User: A leucine ends this target's chain, and the antibody touches it. What surrounds it?

Advisor: The target is a helix-turn-helix domain protein from Halobacteria. That leucine closes a tail of charged and hydrophobic residues, which the antibody Fv contacts along with nearby strands and loops. All structures and effects described here come from a structural model, so they are plausible but unverified.

User: The target is: MDRKQRILQALEDADQPLSTNQVADTVDEHWKSVNDDLHEMLAEGEVAKKELSNRLTWWWDREIPL

The starting Fv, numbered sequentially along each chain, is: VH: QVQLQESGPGLVKPSETLSLTCTVSGGSGSSIIKIYGWIRQPPGKGLEWIGSIFNSGFTDYNPSLKSRVTISVDTSKNQFSLKMNSMTAADTAVYYCARADIVKKKIGGKKTVTRKFYWGQGTLVTVSS VL: QSALTQPPSVSGAPGQRVAISCTGSSAFIGPGTYVHWYQQLPRTAPKLLIYGNKKRPSGVPDRFSGSQSGTSASLVITGLQPEDEADYFCQSWDASDLYGVFGTGTKVTVL

The predicted pose of the binder on its target:
Amino acid sequence: MDRKQRILQALEDADQPLSTNQVADTVDEHWKSVNDDLHEMLAEGEVAKKELSNRLTWWWDREIPL
Amino acid sequence: QVQLQESGPGLVKPSETLSLTCTVSGGSGSSIIKIYGWIRQPPGKGLEWIGSIFNSGFTDYNPSLKSRVTISVDTSKNQFSLKMNSMTAADTAVYYCARADIVKKKIGGKKTVTRKFYWGQGTLVTVSS
Amino acid sequence: QSALTQPPSVSGAPGQRVAISCTGSSAFIGPGTYVHWYQQLPRTAPKLLIYGNKKRPSGVPDRFSGSQSGTSASLVITGLQPEDEADYFCQSWDASDLYGVFGTGTKVTVL
Repeated sequence: MDRKQRILQALEDADQPLSTNQVADTVDEHWKSVNDDLHEMLAEGEVAKKELSNRLTWWWDREIPL
Repeated sequence: QVQLQESGPGLVKPSETLSLTCTVSGGSGSSIIKIYGWIRQPPGKGLEWIGSIFNSGFTDYNPSLKSRVTISVDTSKNQFSLKMNSMTAADTAVYYCARADIVKKKIGGKKTVTRKFYWGQGTLVTVSS
Repeated sequence: QSALTQPPSVSGAPGQRVAISCTGSSAFIGPGTYVHWYQQLPRTAPKLLIYGNKKRPSGVPDRFSGSQSGTSASLVITGLQPEDEADYFCQSWDASDLYGVFGTGTKVTVL
């Protein structure tokens, strides 16, 4: 799987939103590469950006109306 | 069979803090991911999302309300709450609690996501002297 | 100044088809966005009818359907019944998915 596919899988497998650091650790990639990918995926509508408790986190399920 | 019930005062004075609790009853927790939300509706008007909280404790708030809203969850009591500071007449509304359950299962090696949604019946909160 | 605009009202006779539009900027309705629909019967709580553009929760009849194209979404009711007389709201989240907004609402009248 390419890096973006691994990122999406990591988010889908988590039980909660993940920070960029948590995603990078899970997929074993550099923080900057993961952050760049996440912002590209956000622009393409593949992930949601959540600002939870003053931290930037990422979430995969965009079909929840809450 | 999952049921949500809002509780709290029906009358709040201007500048005071609203405190509402939503009690969840029925059902069993096969879902690992639960998202709890608060929505309001001024009388005769449309709906407004206030905020949400994950069962893990992460919160997400409507930016127009964020500075005065706190949502929390107590999973041991099957409750979640809304606090809203500095209430004004514009905050008079019916307040609804809601929950979304996300269930992930593997069936025959395929991942399946099932979503269930629950809403309370609402409670009117009037802000008046 | 709602970000999602709906017609104030639509009407139809029993058995007919009605459609409710929900339009917004590409920040709220466009590629990679998800629109949800709610029915609110008089003096009751809203009920989720459609989520994720077109998915129906358990217990929602298949005469309710949703779709999204361009900067517009649509809820269609076929086989209109008297109990469908209600207010209907669309909902979407901004492009960054930071907050959700509801449409202006549409009253459906059954003639």

What does the mutation heavy-chain F58L do?

Advisor: F58 rests on the target's Q16, P17, L52 and T57. The change is predicted to be helpful and is kept. Leucine gives up T57, while heavy-chain F54 reaches target L52, S56 hydrogen-bonds to target Q16, and T59 pairs backbones with target S53. The smaller side chain probably lets the loop settle closer.

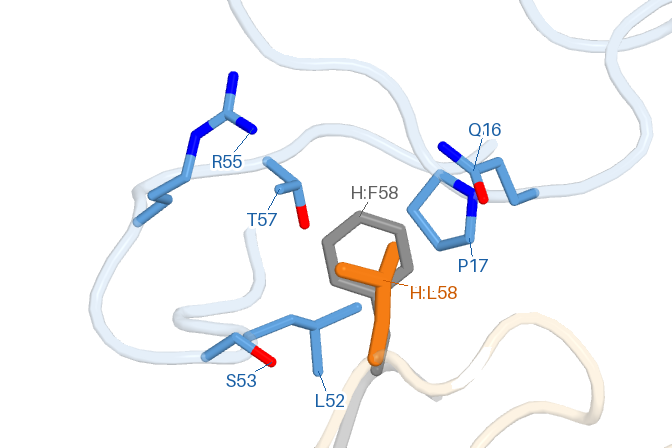
Heavy-chain F58L, old side chain gray and new orange, with target residues including Q16, P17 and L52 in blue. Throughout, dashed lines are the polar contacts of just the one model drawn; only those that persist from model to model count as bonds in the text.

User: What about heavy-chain T59S with light-chain A95R?

Advisor: T59 hydrogen-bonds to target S53, and A95 grazes target L42 and R62. Predicted binding is unchanged, so neither is kept. Serine preserves the S53 bonds, suggesting threonine's methyl is dispensable. The arginine's backbone bonds to R62 without evident benefit.

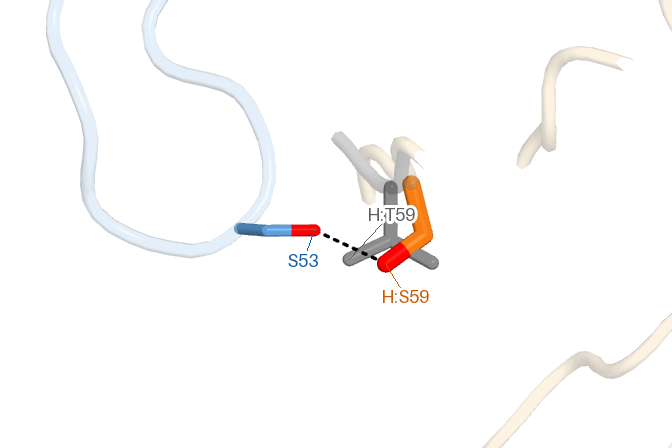
Heavy-chain T59S beside target S53.

User: And heavy-chain S52W?

Advisor: S52 only brushes the target's terminal L66. The mutation is expected to hurt badly. Tryptophan contacts target K50 and L66, but heavy-chain A98 and light-chain W93 lose L66, and light-chain Q91 loses its bond to target P65. The ring likely crowds the tail.

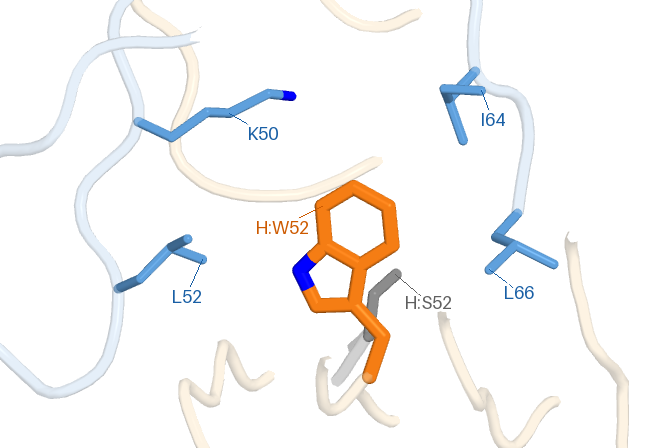
Heavy-chain S52W with target K50, L52, I64 and L66.

User: How do heavy-chain S56R and L58R fare together?

Advisor: S56 hydrogen-bonds to target Q16, and L58 covers target Q16, P17 and L52. This is expected to be a much weaker binder. R56 lies against target D15 and Q16, and R58 bonds to Q16 and target T57, but packing on L52 and backbone pairing with target S53 are lost. Long, charged side chains may unseat this loop.

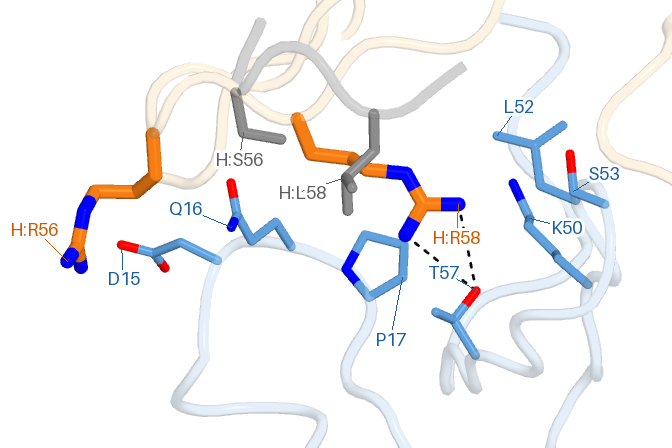
Heavy-chain S56R and L58R near target D15, Q16, P17 and T57.

User: What of heavy-chain L58V with light-chain D97L?

Advisor: L58 touches that same patch, while D97 contacts target A48 and K50 and forms a salt bridge with target R62. Predicted binding is reduced. Valine no longer reaches Q16, the S53 backbone pairing goes, and L97 meets R62 with no charge to offer. Either mutation could be responsible.

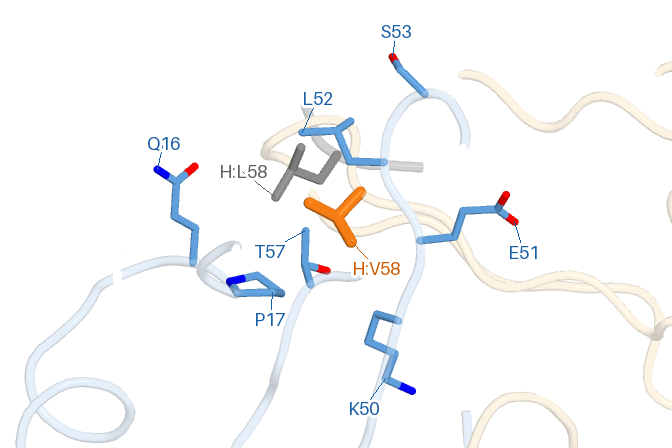
Heavy-chain L58V with target Q16, P17, L52 and S53.

User: What happens with light-chain L98Y?

Advisor: L98 lies along target K49, K50 and E51. The swap is predicted to be harmless but no gain, and is not kept. Tyrosine touches the same residues, so its ring apparently adds little.

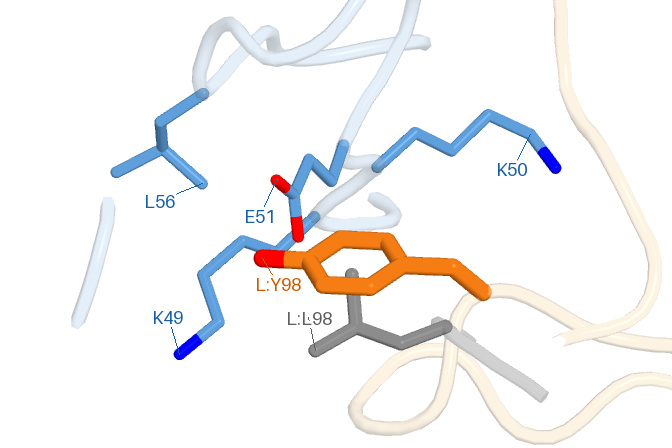
Light-chain L98Y alongside target K49, K50 and E51.

User: And light-chain L98F with G100P?

Advisor: L98 lies on that strand, and G100 has no stable target contact. The pair is expected to help and joins the best design so far. F98 sits against target L42, A48 and K49, with a backbone bond to K50. P100 meets target L66, while light-chain W93 shifts to target R62 and I64. Added hydrophobic contact is a plausible cause, though the credit cannot be divided.

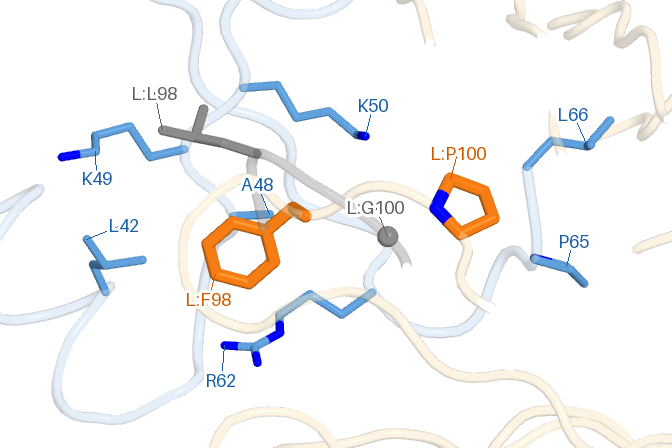
Light-chain L98F and G100P with target L42, A48, K49 and L66.

User: What does light-chain Y34W do?

Advisor: Y34 leans on target R62 and E63. The mutation is predicted to be harmful. Tryptophan keeps both contacts, while light-chain F98 loses target K49. The contacts offer no clear explanation.

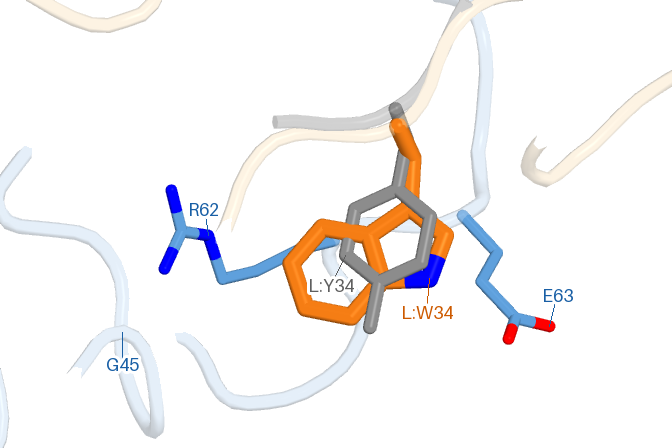
Light-chain Y34W near target R62 and E63.

User: Consider heavy-chain G37R, T59N and D60W with light-chain H36M.

Advisor: G37 skims target L66, T59 bonds to target S53, D60 pairs with the charge of target K50, and H36 contacts target E63 and P65. Predicted binding is sharply reduced. N59 keeps the S53 bonds, R37 bonds to P65's backbone, W60 trades the salt bridge for packing on target K50, L52 and L66, and M36 loses E63. The added bulk may crowd the tail, but no mutation is isolated.

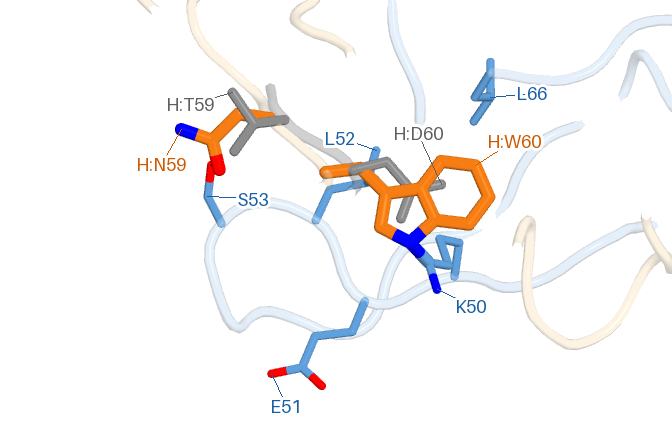
Heavy-chain T59N and D60W with target K50, L52, S53 and L66.

User: How about heavy-chain I33M, I35T and F54M with light-chain F98L?

Advisor: On the target, I33 touches D15 and W59, I35 touches L66, F54 spans P17, L52 and W59, and F98 covers L42, A48 and K49. Together these are expected to hurt greatly. M33 adds Q16 and T35 keeps L66, but M54 loses W59 and L98 only grazes K50. Removing both aromatic rings probably loosens the fit.

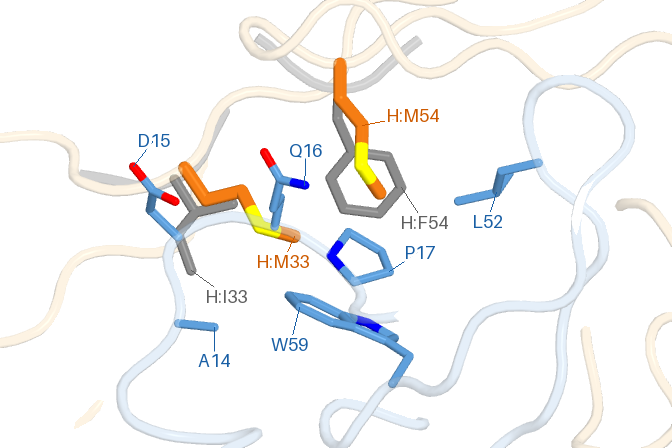
Heavy-chain I33M and F54M near target D15, Q16, P17 and W59.

User: And heavy-chain I35Y, F54R and L58F with light-chain F98L?

Advisor: I35, F54 and F98 start with those same contacts, and L58 sits on target Q16, P17 and L52. A far weaker binder is expected. The pose shifts: R54 leaves L52 and W59 and bonds to L66's backbone, L98 loses L42, and heavy-chain I33 loses D15 and W59. A charge on this hydrophobic patch may be to blame, though the other mutations could contribute.

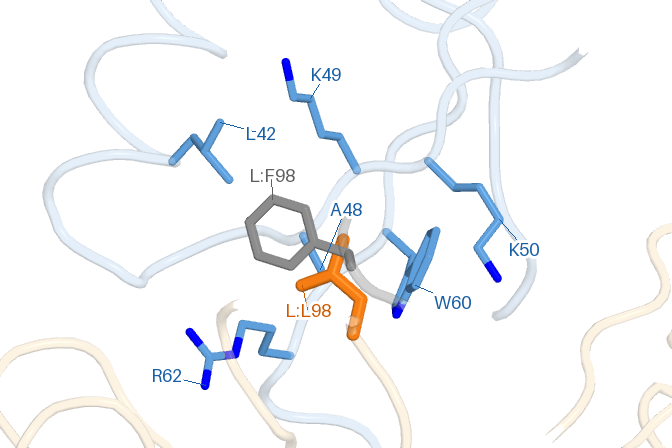
Light-chain F98L with target L42, A48, K49 and W60.

User: What about heavy-chain T59S and D60A with light-chain A95R and Y99N?

Advisor: T59 bonds to target S53, and D60 touches target L52 and forms a salt bridge with target K50. A95 and Y99 have no lasting target contact. Predicted binding is improved, and all four are carried forward. S59 retains the S53 bonds, the salt bridge disappears, and the other new side chains only brush the target. T59S and A95R made no difference earlier, which hints at D60A or Y99N, but the contacts do not explain the gain.

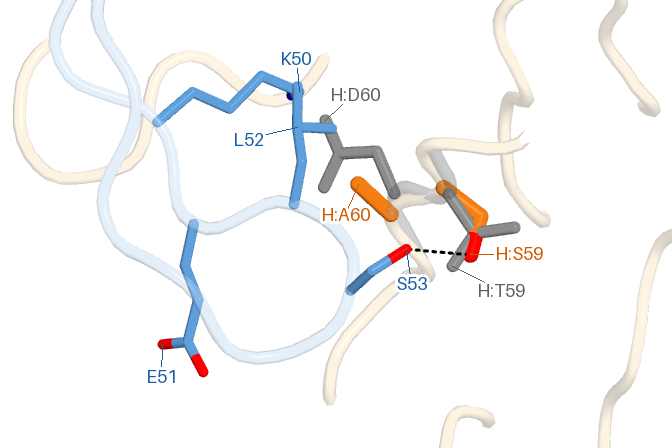
Heavy-chain T59S and D60A beside target K50, E51, L52 and S53.

User: How does the trial of heavy-chain S52V, A100I and R115N with light-chain K55R go?

Advisor: S52 grazes target L66, and A100 touches target I64. R115 forms salt bridges with target D61 and E63, as K55 does with E63. The set is predicted to be harmful. V52 still grazes L66, I100 adds target P65, and R55 keeps its bridge, but N115 cannot pair with the acids. That loss may matter, as may heavy-chain I35 and A98 leaving L66.

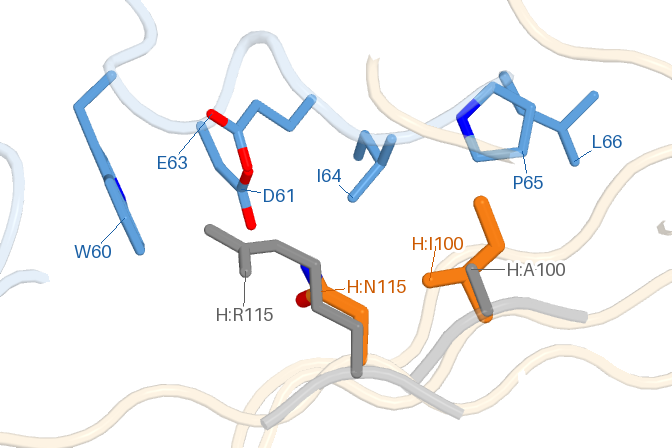
Heavy-chain R115N and A100I with target D61, E63, I64 and P65.

User: What about heavy-chain A60D with light-chain F98L?

Advisor: A60 lightly touches target E51 and L52, and F98 rests on target L42, A48 and K49. These reversions are expected to hurt severely. Aspartate restores the salt bridge with target K50, while leucine loses L42 and K49. The bridge may not repay the cost of stripping water from its charges, or the missing ring may dominate.

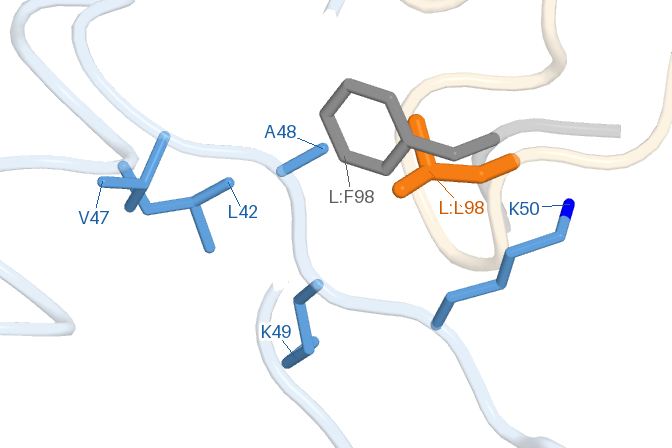
Light-chain F98L with target L42, A48, K49 and K50.

User: And light-chain G52V?

Advisor: G52 makes only glancing contact with target E63. Predicted binding is reduced. Valine presses on E63, while light-chain H36 loses it and heavy-chain I102 loses target W60. A branched, nonpolar group probably disturbs the acid's position.

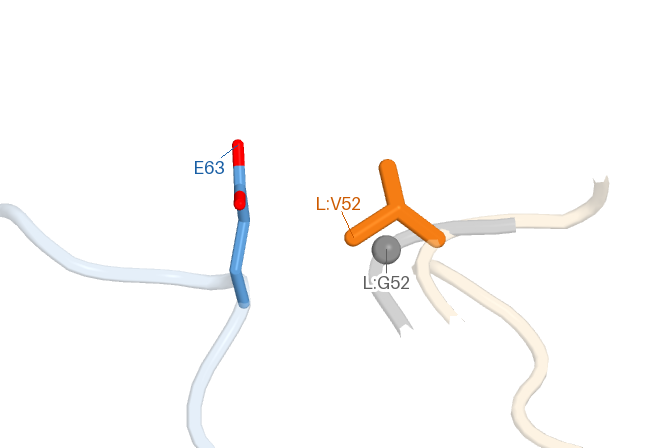
Light-chain G52V next to target E63.

User: What does heavy-chain F54I do?

Advisor: F54 spans target P17, L52 and W59. This is expected to be a weaker binder. Isoleucine reaches only P17. Being hydrophobic seems insufficient here: like methionine and arginine, it misses W59, which the broad ring reaches.

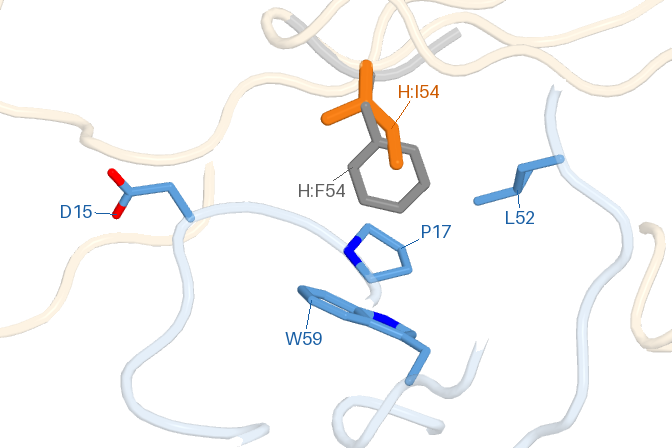
Heavy-chain F54I with target P17, L52 and W59.

User: And heavy-chain I32T?

Advisor: I32 has no consistent target contact in the best design so far. The change is predicted to be neutral and is not kept. Threonine makes no steady contact either, which is probably why.

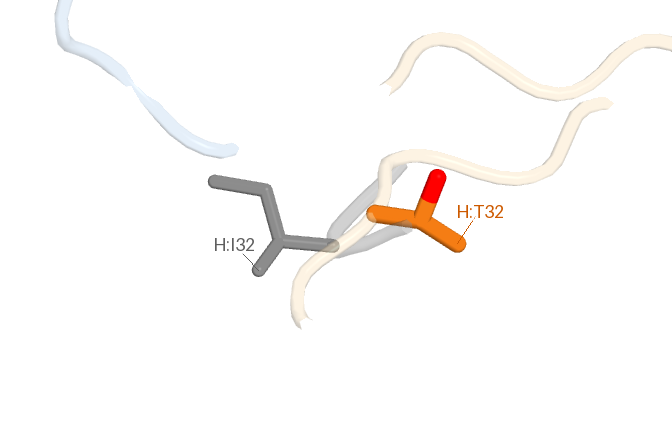
Heavy-chain I32T, with no target residue near enough to draw.

User: Which design is best overall?

Advisor: It carries heavy-chain F58L, T59S and D60A, and light-chain A95R, L98F, Y99N and G100P. Its predicted binding is greatly improved over the start, with a confidently modelled interface.

Its sequence is: VH: QVQLQESGPGLVKPSETLSLTCTVSGGSGSSIIKIYGWIRQPPGKGLEWIGSIFNSGLSAYNPSLKSRVTISVDTSKNQFSLKMNSMTAADTAVYYCARADIVKKKIGGKKTVTRKFYWGQGTLVTVSS VL: QSALTQPPSVSGAPGQRVAISCTGSSAFIGPGTYVHWYQQLPRTAPKLLIYGNKKRPSGVPDRFSGSQSGTSASLVITGLQPEDEADYFCQSWDRSDFNPVFGTGTKVTVL

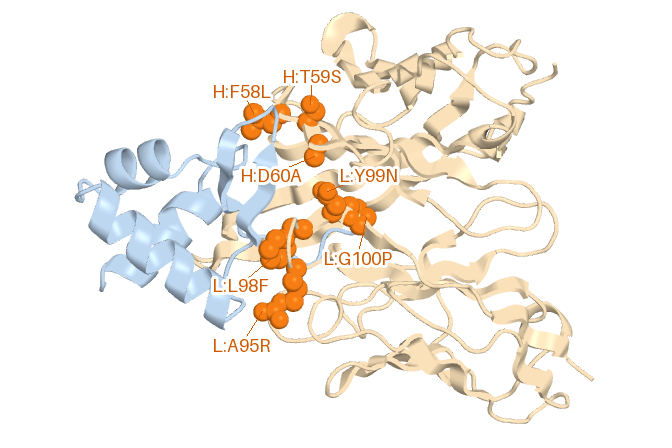
The final complex, target pale blue and binder pale orange, with side chains that differ from the start as orange spheres.

User: So what does this target want from a binder?

Advisor: The predictions favor close hydrophobic packing bordered by polar contacts. The target's P17, L52 and W59 suit phenylalanine at heavy-chain 54, with leucine at 58, and serines at 56 and 59 bonding to target Q16 and S53. Heavy-chain I102 covers target W59, W60 and I64.

The tail's I64, P65 and L66 sit against heavy-chain I35 and F117 and light-chain W93 and P100. Light-chain F98 on target L42 and A48, and alanine at heavy-chain 60, are favored too, though only tested in combinations. Target D13, D61 and E63 meet positive partners in heavy-chain K111 and R115 and light-chain K55.

The predictions disfavor tryptophan at heavy-chain 52 or light-chain 34, valine at light-chain 52, paired arginines at heavy-chain 56 and 58, and losing the ring at heavy-chain 54.